# Shaping a minibinder for a ribosomal protein acetyltransferase

The binder covered a surface formed by a helix, neighboring strands and their loops, where hydrophobic side chains lay among polar and charged ones. This surface belonged to the [ribosomal protein bS18]-alanine N-acetyltransferase from Alphaproteobacteria.

Target sequence: MTVTLTTGCSADLDGVMNVMGAAFAEEFGEAWTRAQCSGILPMTGVKLLLACTAEQVVGFALYRTVAGDSELLLLAVAPEAQGDGVGRALLEQYIEDSKKNDAESIHLEVRDGNSAVRLYEAAGFQQTNRRKNYYRGRGGAQFDALTFMLSA

Starting minibinder, 72 residues: MEKEKRERREREAERELEEYVEHAKEPGNKDFARLVLMLLDKVLFHFRDSPYLQRAARRLKKEFREAFFDNQ

Predicted complex (target, then binder):
């Protein structure tokens, strides 16, 4: 299946929200709402990257650079597109964009137990911290976040 | 030099944070308001070595909580 990476905008939110709902289980509190996405997209330093087939959005990355600090806020791939290197392609492009923008730090937070941890480790990210009870899921359940920083 | 670049970046970051806070005050967007609080907490964590940004983020967080929750 052919996937192309492209810059997204607010007009792409239907596709983004479809992937969001499919990729993140509700119980962990990782997903953002449409209002959160639409509110942040016009802000300075925020970028949306899409992974698309000819028919639809199958993945996305949302990230932000402020004062040389680059953070990957969300990375999601639709279940039917998982295992085909889409997440790795999105992550690699995020890293490349951050370096081109002279980021002094490149980091992210991910739920402890999220399978994406292996993706981040393979790309050279290293765990630097743990934030207790960062995610609030269904029924008030709380989950830790792991802070990962790219070396260099 | 390096100090001037850092100070410029810090002022830029403060202005961006102020932009987020002002945008979140628009009526009817509680989900974005919660996101803004999360972003201010990220600044407090990731810029812990910047006294300037620490003061800016704490000020903005306090102002935002008072404006958002006191007007409900």
């Amino acid at each position: 299946m052919t996937v192309t990476l492209t810059t997204g905008c607010s007009a792409d939110l239907d596709g983004v929200m479809n992937v969001m709902g499919a990729a993140f289980a509700e119980e962990f509190g990782e997903a953002w709402t449409r209002a959160q996405c639409s509110g942040i997209l016009p802000m300075t330093g925020v970028k949306l990257l899409l992974a698309c087939t000819a028919e639809q959005v199958v993945g996305f990355a949302l990230y932000r650079t402020v004062a040389g600090d680059s953070e990957l806020l969300l990375l999601a791939v639709a279940p039917e597109a998982q295992g085909d290197g889409v997440g790795r392609a999105l992550l690699e492009q995020y890293i490349e964009d951050s370096k081109k923008n002279d980021a002094e730090s490149i980091h992210l937070e991910v739920r402890d137990g999220n399978s994406a941890v292996r993706l981040y480790e393979a790309a050279g990210f290293q765990q630097t911290n743990r934030r207790k009870n960062y995610y609030r899921g269904r029924g008030g359940a709380q989950f830790d976040a792991l802070t990962f920083m790219l070396s260099a | 030099m390096e100090k001037e670049k850092r100070e410029r970046r810090e002022r830029e970051a403060e202005r961006e944070l102020e932009e987020y806070v002002e945008h979140a005050k628009e009526p009817g967007n509680k989900d974005f308001a919660r996101l803004v609080l999360m972003l201010l907490d990220k600044v407090l964590f990731h810029f812990r070595d910047s006294p300037y940004l620490q003061r800016a983020a704490r000020r903005l967080k306090k102002e935002f909580r008072e404006a958002f929750f006191d007007n409900q």

Every judgment of binding here came from a prediction rather than a measurement, as did every structure. Each variant was made from the best design so far, called the reference, and compared with it. Replacements were always in the binder.

## 1. E19F + H46N

E19, in the binder's first helix, rested against target M43, and H46, in its second, against target H107. The calculation disfavored replacing them together. No reliable binding arrangement emerged, and the effects of the two replacements could not be separated.

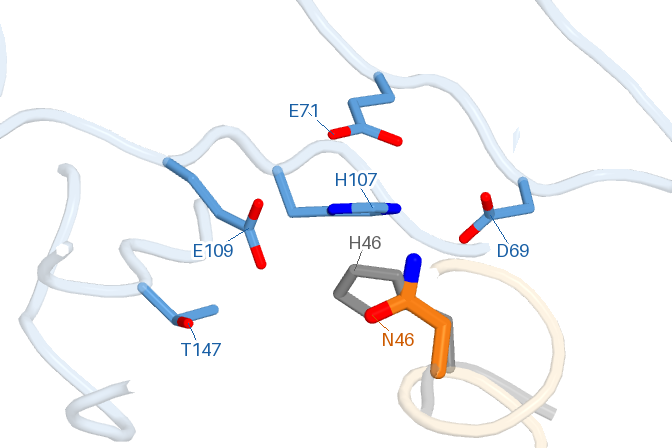
H46N near target D69, E71 and H107, with the old side chain gray, the new one orange and target residues blue. The close-ups each come from a single predicted structure, whose polar contacts are dashed; the description keeps to bonds found in a majority of the models.

## 2. F45T

F45, in the second helix, lay against target N129. With threonine, predicted binding was about the same. T45 only grazed target R131 and some contacts elsewhere disappeared, so the aromatic ring seemed dispensable.

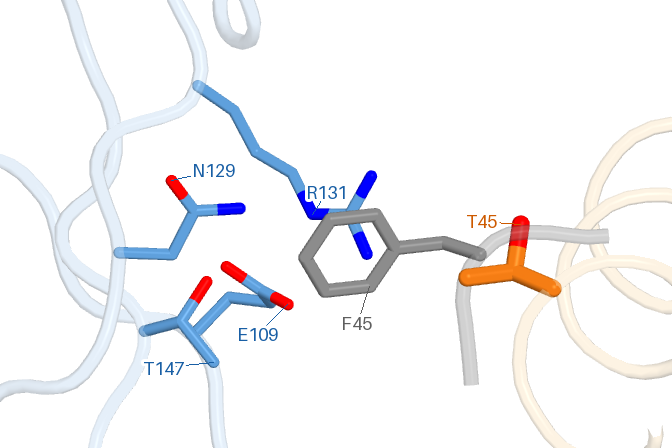
F45T beside target N129 and R131.

## 3. R9S

R9, in the first helix, touched target A67 and formed a salt bridge with target E104. The serine variant was less likely to bind, by the model, and could not be placed with confidence. A short, neutral side chain probably could not substitute for arginine's reach and charge.

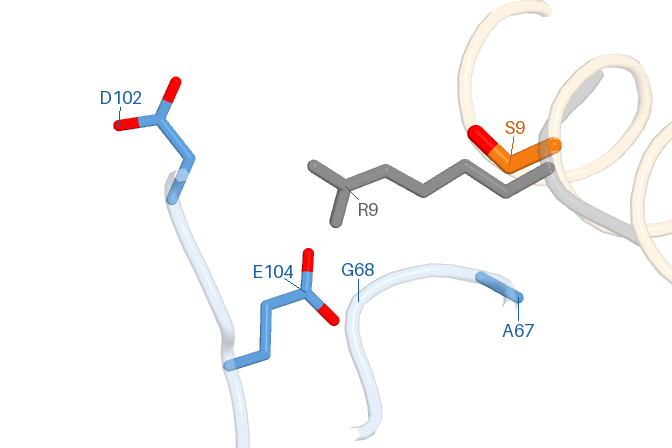
R9S, superimposed on the reference pose, near target A67 and E104.

## 4. E19M

Methionine replaced the glutamate that contacted target M43. The calculation had no clear preference. M19 made no lasting target contact, and binder F32 lost its packing against target I40. The glutamate's contact apparently contributed little.

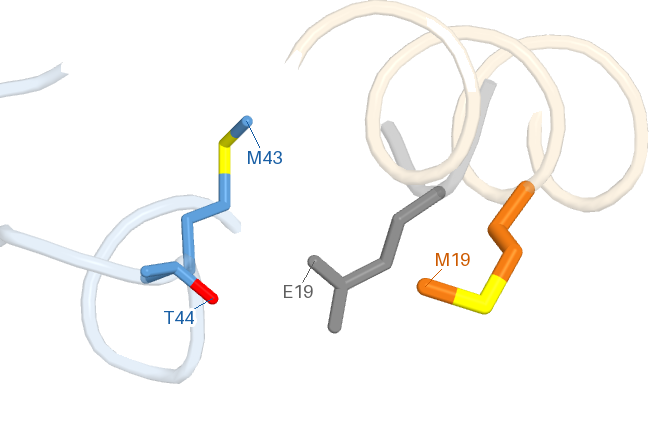
E19M with target M43 and T44.

## 5. E19P

The same glutamate beside target M43 became proline. Predicted binding was weaker, and no dependable complex was found. Since methionine had been tolerated, the likely cause was proline's disruption of the helix: it lacks the amide hydrogen needed for helical hydrogen bonding.

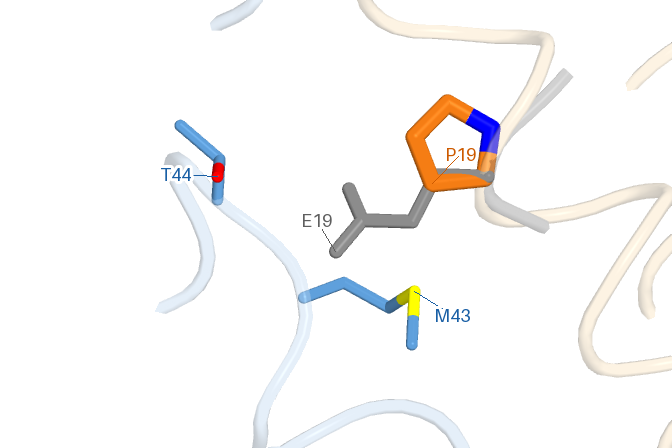
E19P near target M43 and T44.

## 6. E16N

E16, in the first helix, sat against target T44 and V66. With asparagine the modelled interface improved greatly, and this variant became the reference.

N16 still touched target V66 and now hydrogen-bonded to target R64 and the backbone of target T44. Its shorter, neutral amide can both donate and accept hydrogen bonds, which probably suited this site better than a carboxylate. Elsewhere, binder R9, E12 and F32 gained contacts with target D102, A67 and M43, respectively, while binder M38 and H46 lost theirs with target W32 and H107.

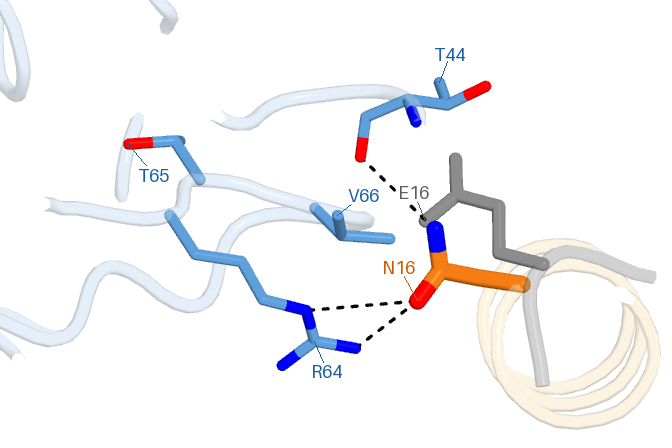
E16N among target T44, R64 and V66.

## 7. L17S

L17, in the first helix, made only glancing contact with target R64. Serine was strongly disfavored by the calculation, leaving the binder's placement uncertain. So faint a contact did not explain the loss; leucine may instead have stabilized the binder's helices or positioned its neighbor N16.

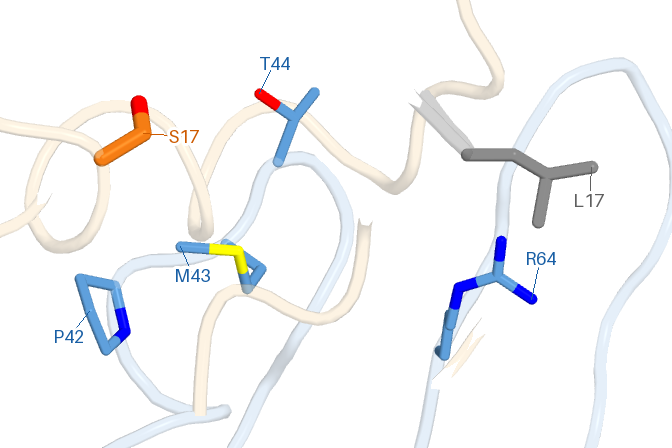
L17S, overlaid on the reference pose, near target M43, T44 and R64.

## 8. R34Q

R34, in the second helix, had no consistent partner on the target. Glutamine left predicted binding essentially unchanged. Q34 found no partner either, suggesting a position outside the interface, although binder H46 regained contact with target H107.

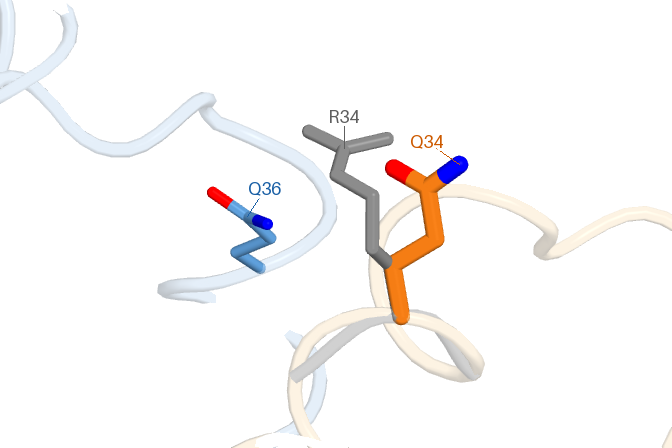
R34Q with target Q36.

## 9. A13M + F45H

A13, in the first helix, scarcely reached target V66 and A67, while F45 lay against target N129 and R131. The calculation favored the pair, and both replacements were carried forward.

M13 settled against target V66 and A67, plausibly filling space that alanine had left empty. H45 hydrogen-bonded to target N129 and still touched target R131. Binder H46 traded a hydrogen bond to target E109 for bonds to target D69 and S105 and contact with target H107, while binder M38 lost contact with target Y134. Neither replacement was made alone, so neither could take the credit.

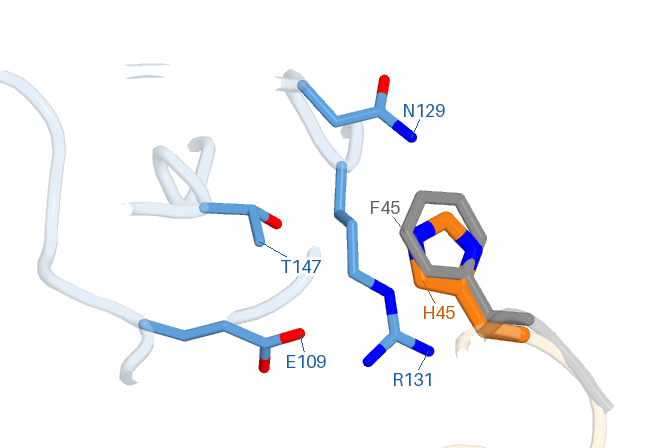
F45H near target N129 and R131.

## 10. M13Y + H46L

M13 covered target V66 and A67; H46 hydrogen-bonded to target D69 and S105 and touched target H107. The modelled interface was about as good after both replacements. Y13 kept the packing, reached target D69 and hydrogen-bonded to target R64, whereas L46 merely brushed target H107 and T147. A gain at one position may have offset a loss at the other.

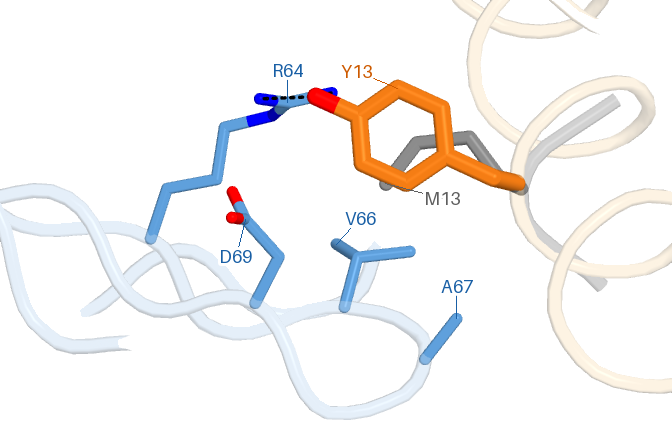
M13Y among target R64, V66, A67 and D69.

## 11. D31E

D31, in the second helix, touched target T33, A35 and Q36, hydrogen-bonding to T33 and, through its backbone, to Q36. By the model, the glutamate variant was about equally likely to bind. E31 lost the packing against target Q36 but kept both hydrogen bonds, which probably explained the tolerance.

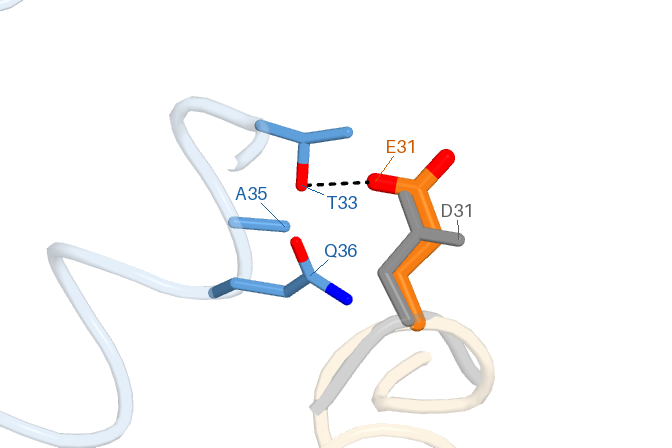
D31E beside target T33, A35 and Q36.

## 12. F32Y

F32, in the second helix, nestled against target G39, I40 and M43. Predicted binding hardly moved with tyrosine. Y32 added a hydrogen bond to the backbone of target G39 but lost contact with target M43, and binder D31 lost its bond to target T33. These changes may have cancelled out.

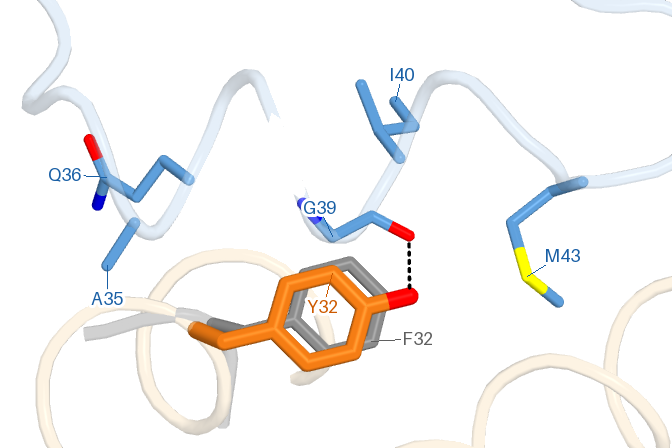
F32Y with target G39, I40 and M43.

## 13. P27L

P27, at the end of the first helix, made no persistent target contact. Predicted binding was stronger with leucine, which joined the reference. L27 only skimmed target G39, and binder R9, E19 and F32 each lost an interaction, so the contacts did not explain the gain. Removing proline may have eased the local backbone geometry.

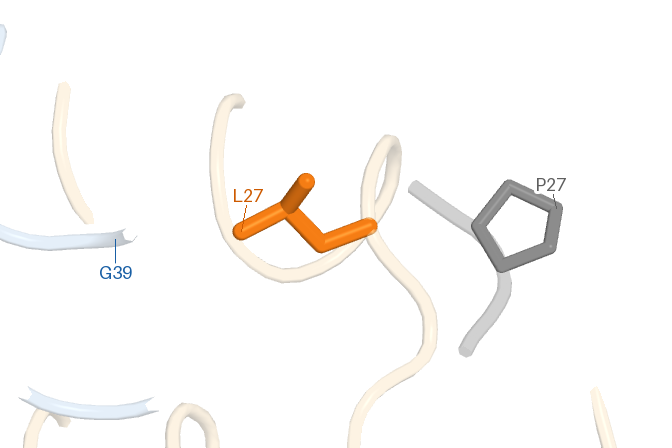
P27L near target G39, with the previous binder superimposed on the new pose.

## 14. H23R + H45D

H23, in the first helix, touched target G39 and M43 and hydrogen-bonded to the G39 backbone; H45 rested on target N129 and R131. The pair was neither favored nor disfavored by the calculation. R23 retained the hydrogen bond and the M43 contact, and D45 formed a salt bridge with target R131. Binder K42, however, lost its bridge to target E109, perhaps offsetting the new one.

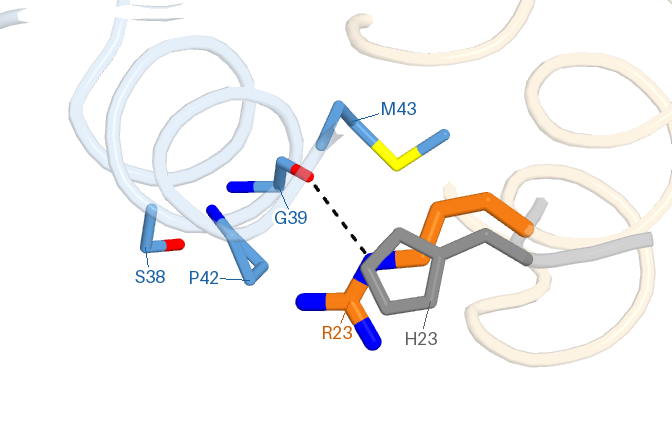
H23R beside target G39 and M43.

## 15. H45Y

Tyrosine replaced the histidine lying against target N129 and R131. The modelled interface held roughly level. Y45 touched and hydrogen-bonded to target N129, while binder H46 lost its bond to target D69, possibly an even exchange.

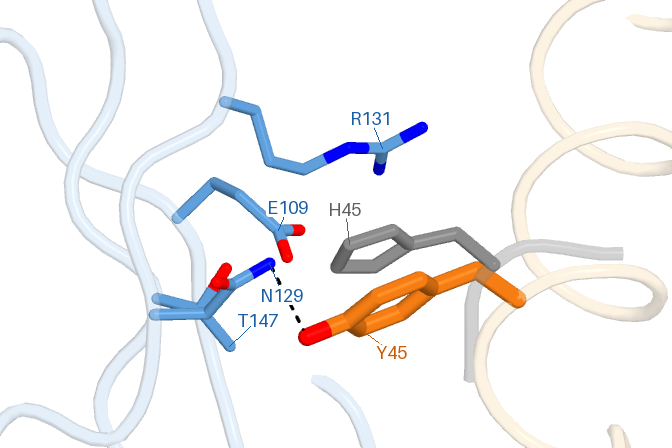
H45Y with target N129 and R131.

## 16. E12D

E12, in the first helix, leaned on target A67. Shortening it to aspartate made little difference to predicted binding. D12 had only marginal contact with target V66 and A67, suggesting that the original packing mattered little.

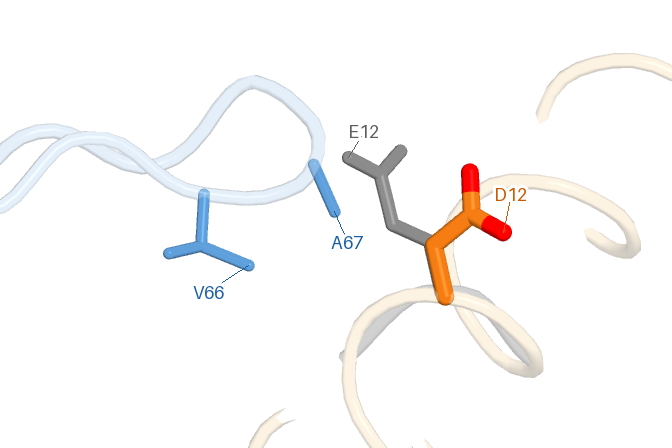
E12D near target V66 and A67.

## 17. H45A

Alanine removed the ring with which H45 contacted target N129 and R131. Predicted binding stayed much the same. A45 hardly reached target R131, which, like the earlier threonine and tyrosine results, suggested a permissive position.

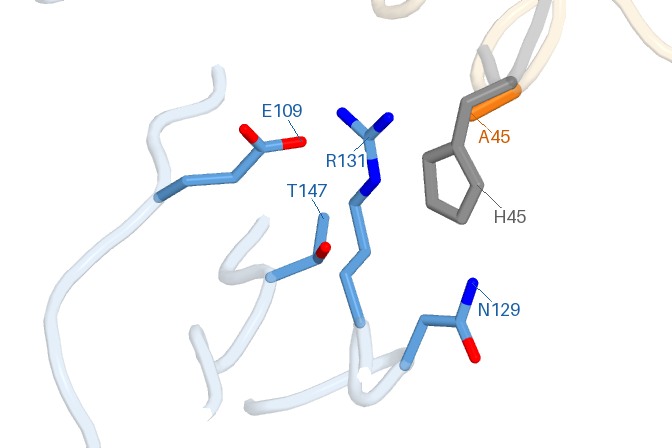
H45A beside target N129 and R131.

## What the target wanted from a binder

The best design carried A13M + E16N + P27L + F45H, and its predicted binding was far stronger than that of the start.

Final sequence: MEKEKRERREREMERNLEEYVEHAKELGNKDFARLVLMLLDKVLHHFRDSPYLQRAARRLKKEFREAFFDNQ

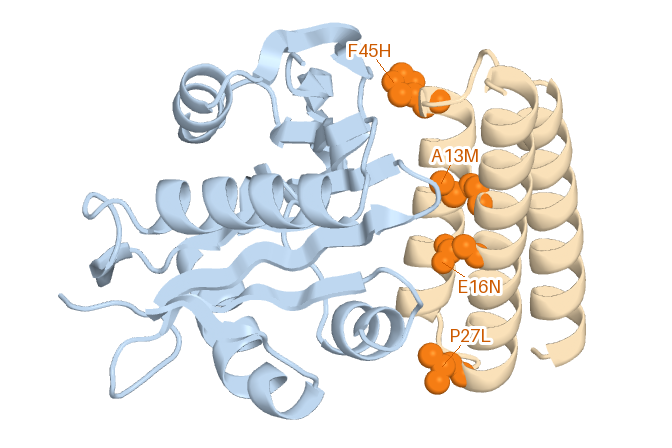
The final complex, with the target pale blue, the binder pale orange and side chains differing from the start as orange spheres.

Along the binder's first helix, the predictions most clearly favored asparagine at position 16, a short amide bonding to target T44 and R64. They also preferred a long, positive arginine at 9, opposite target E104, and leucine at 17 and 27, perhaps for structural reasons. Hydrophobic M13, over target V66 and A67, was favored together with H45. Binder Y20 and H23 laid their rings against the patch around target M43.

Along the second helix, the favored design placed an acidic residue at 31 by target T33, and hydrophobic F32, L35 and M38 across target W32 and I40. Positive K42 paired with target E71 and E109, and polar H46 bonded to target D69 and S105. The roles of binder Y20, L35, M38 and K42 rested on modelled contacts alone, since they were never replaced.

The predictions tolerated the single replacements tried at binder positions 12, 31, 32, 34 and 45, and an extra hydrogen bond or salt bridge did not reliably help. They argued against proline within the helix at 19, the E19F + H46N combination, and serine in place of R9 or, above all, L17.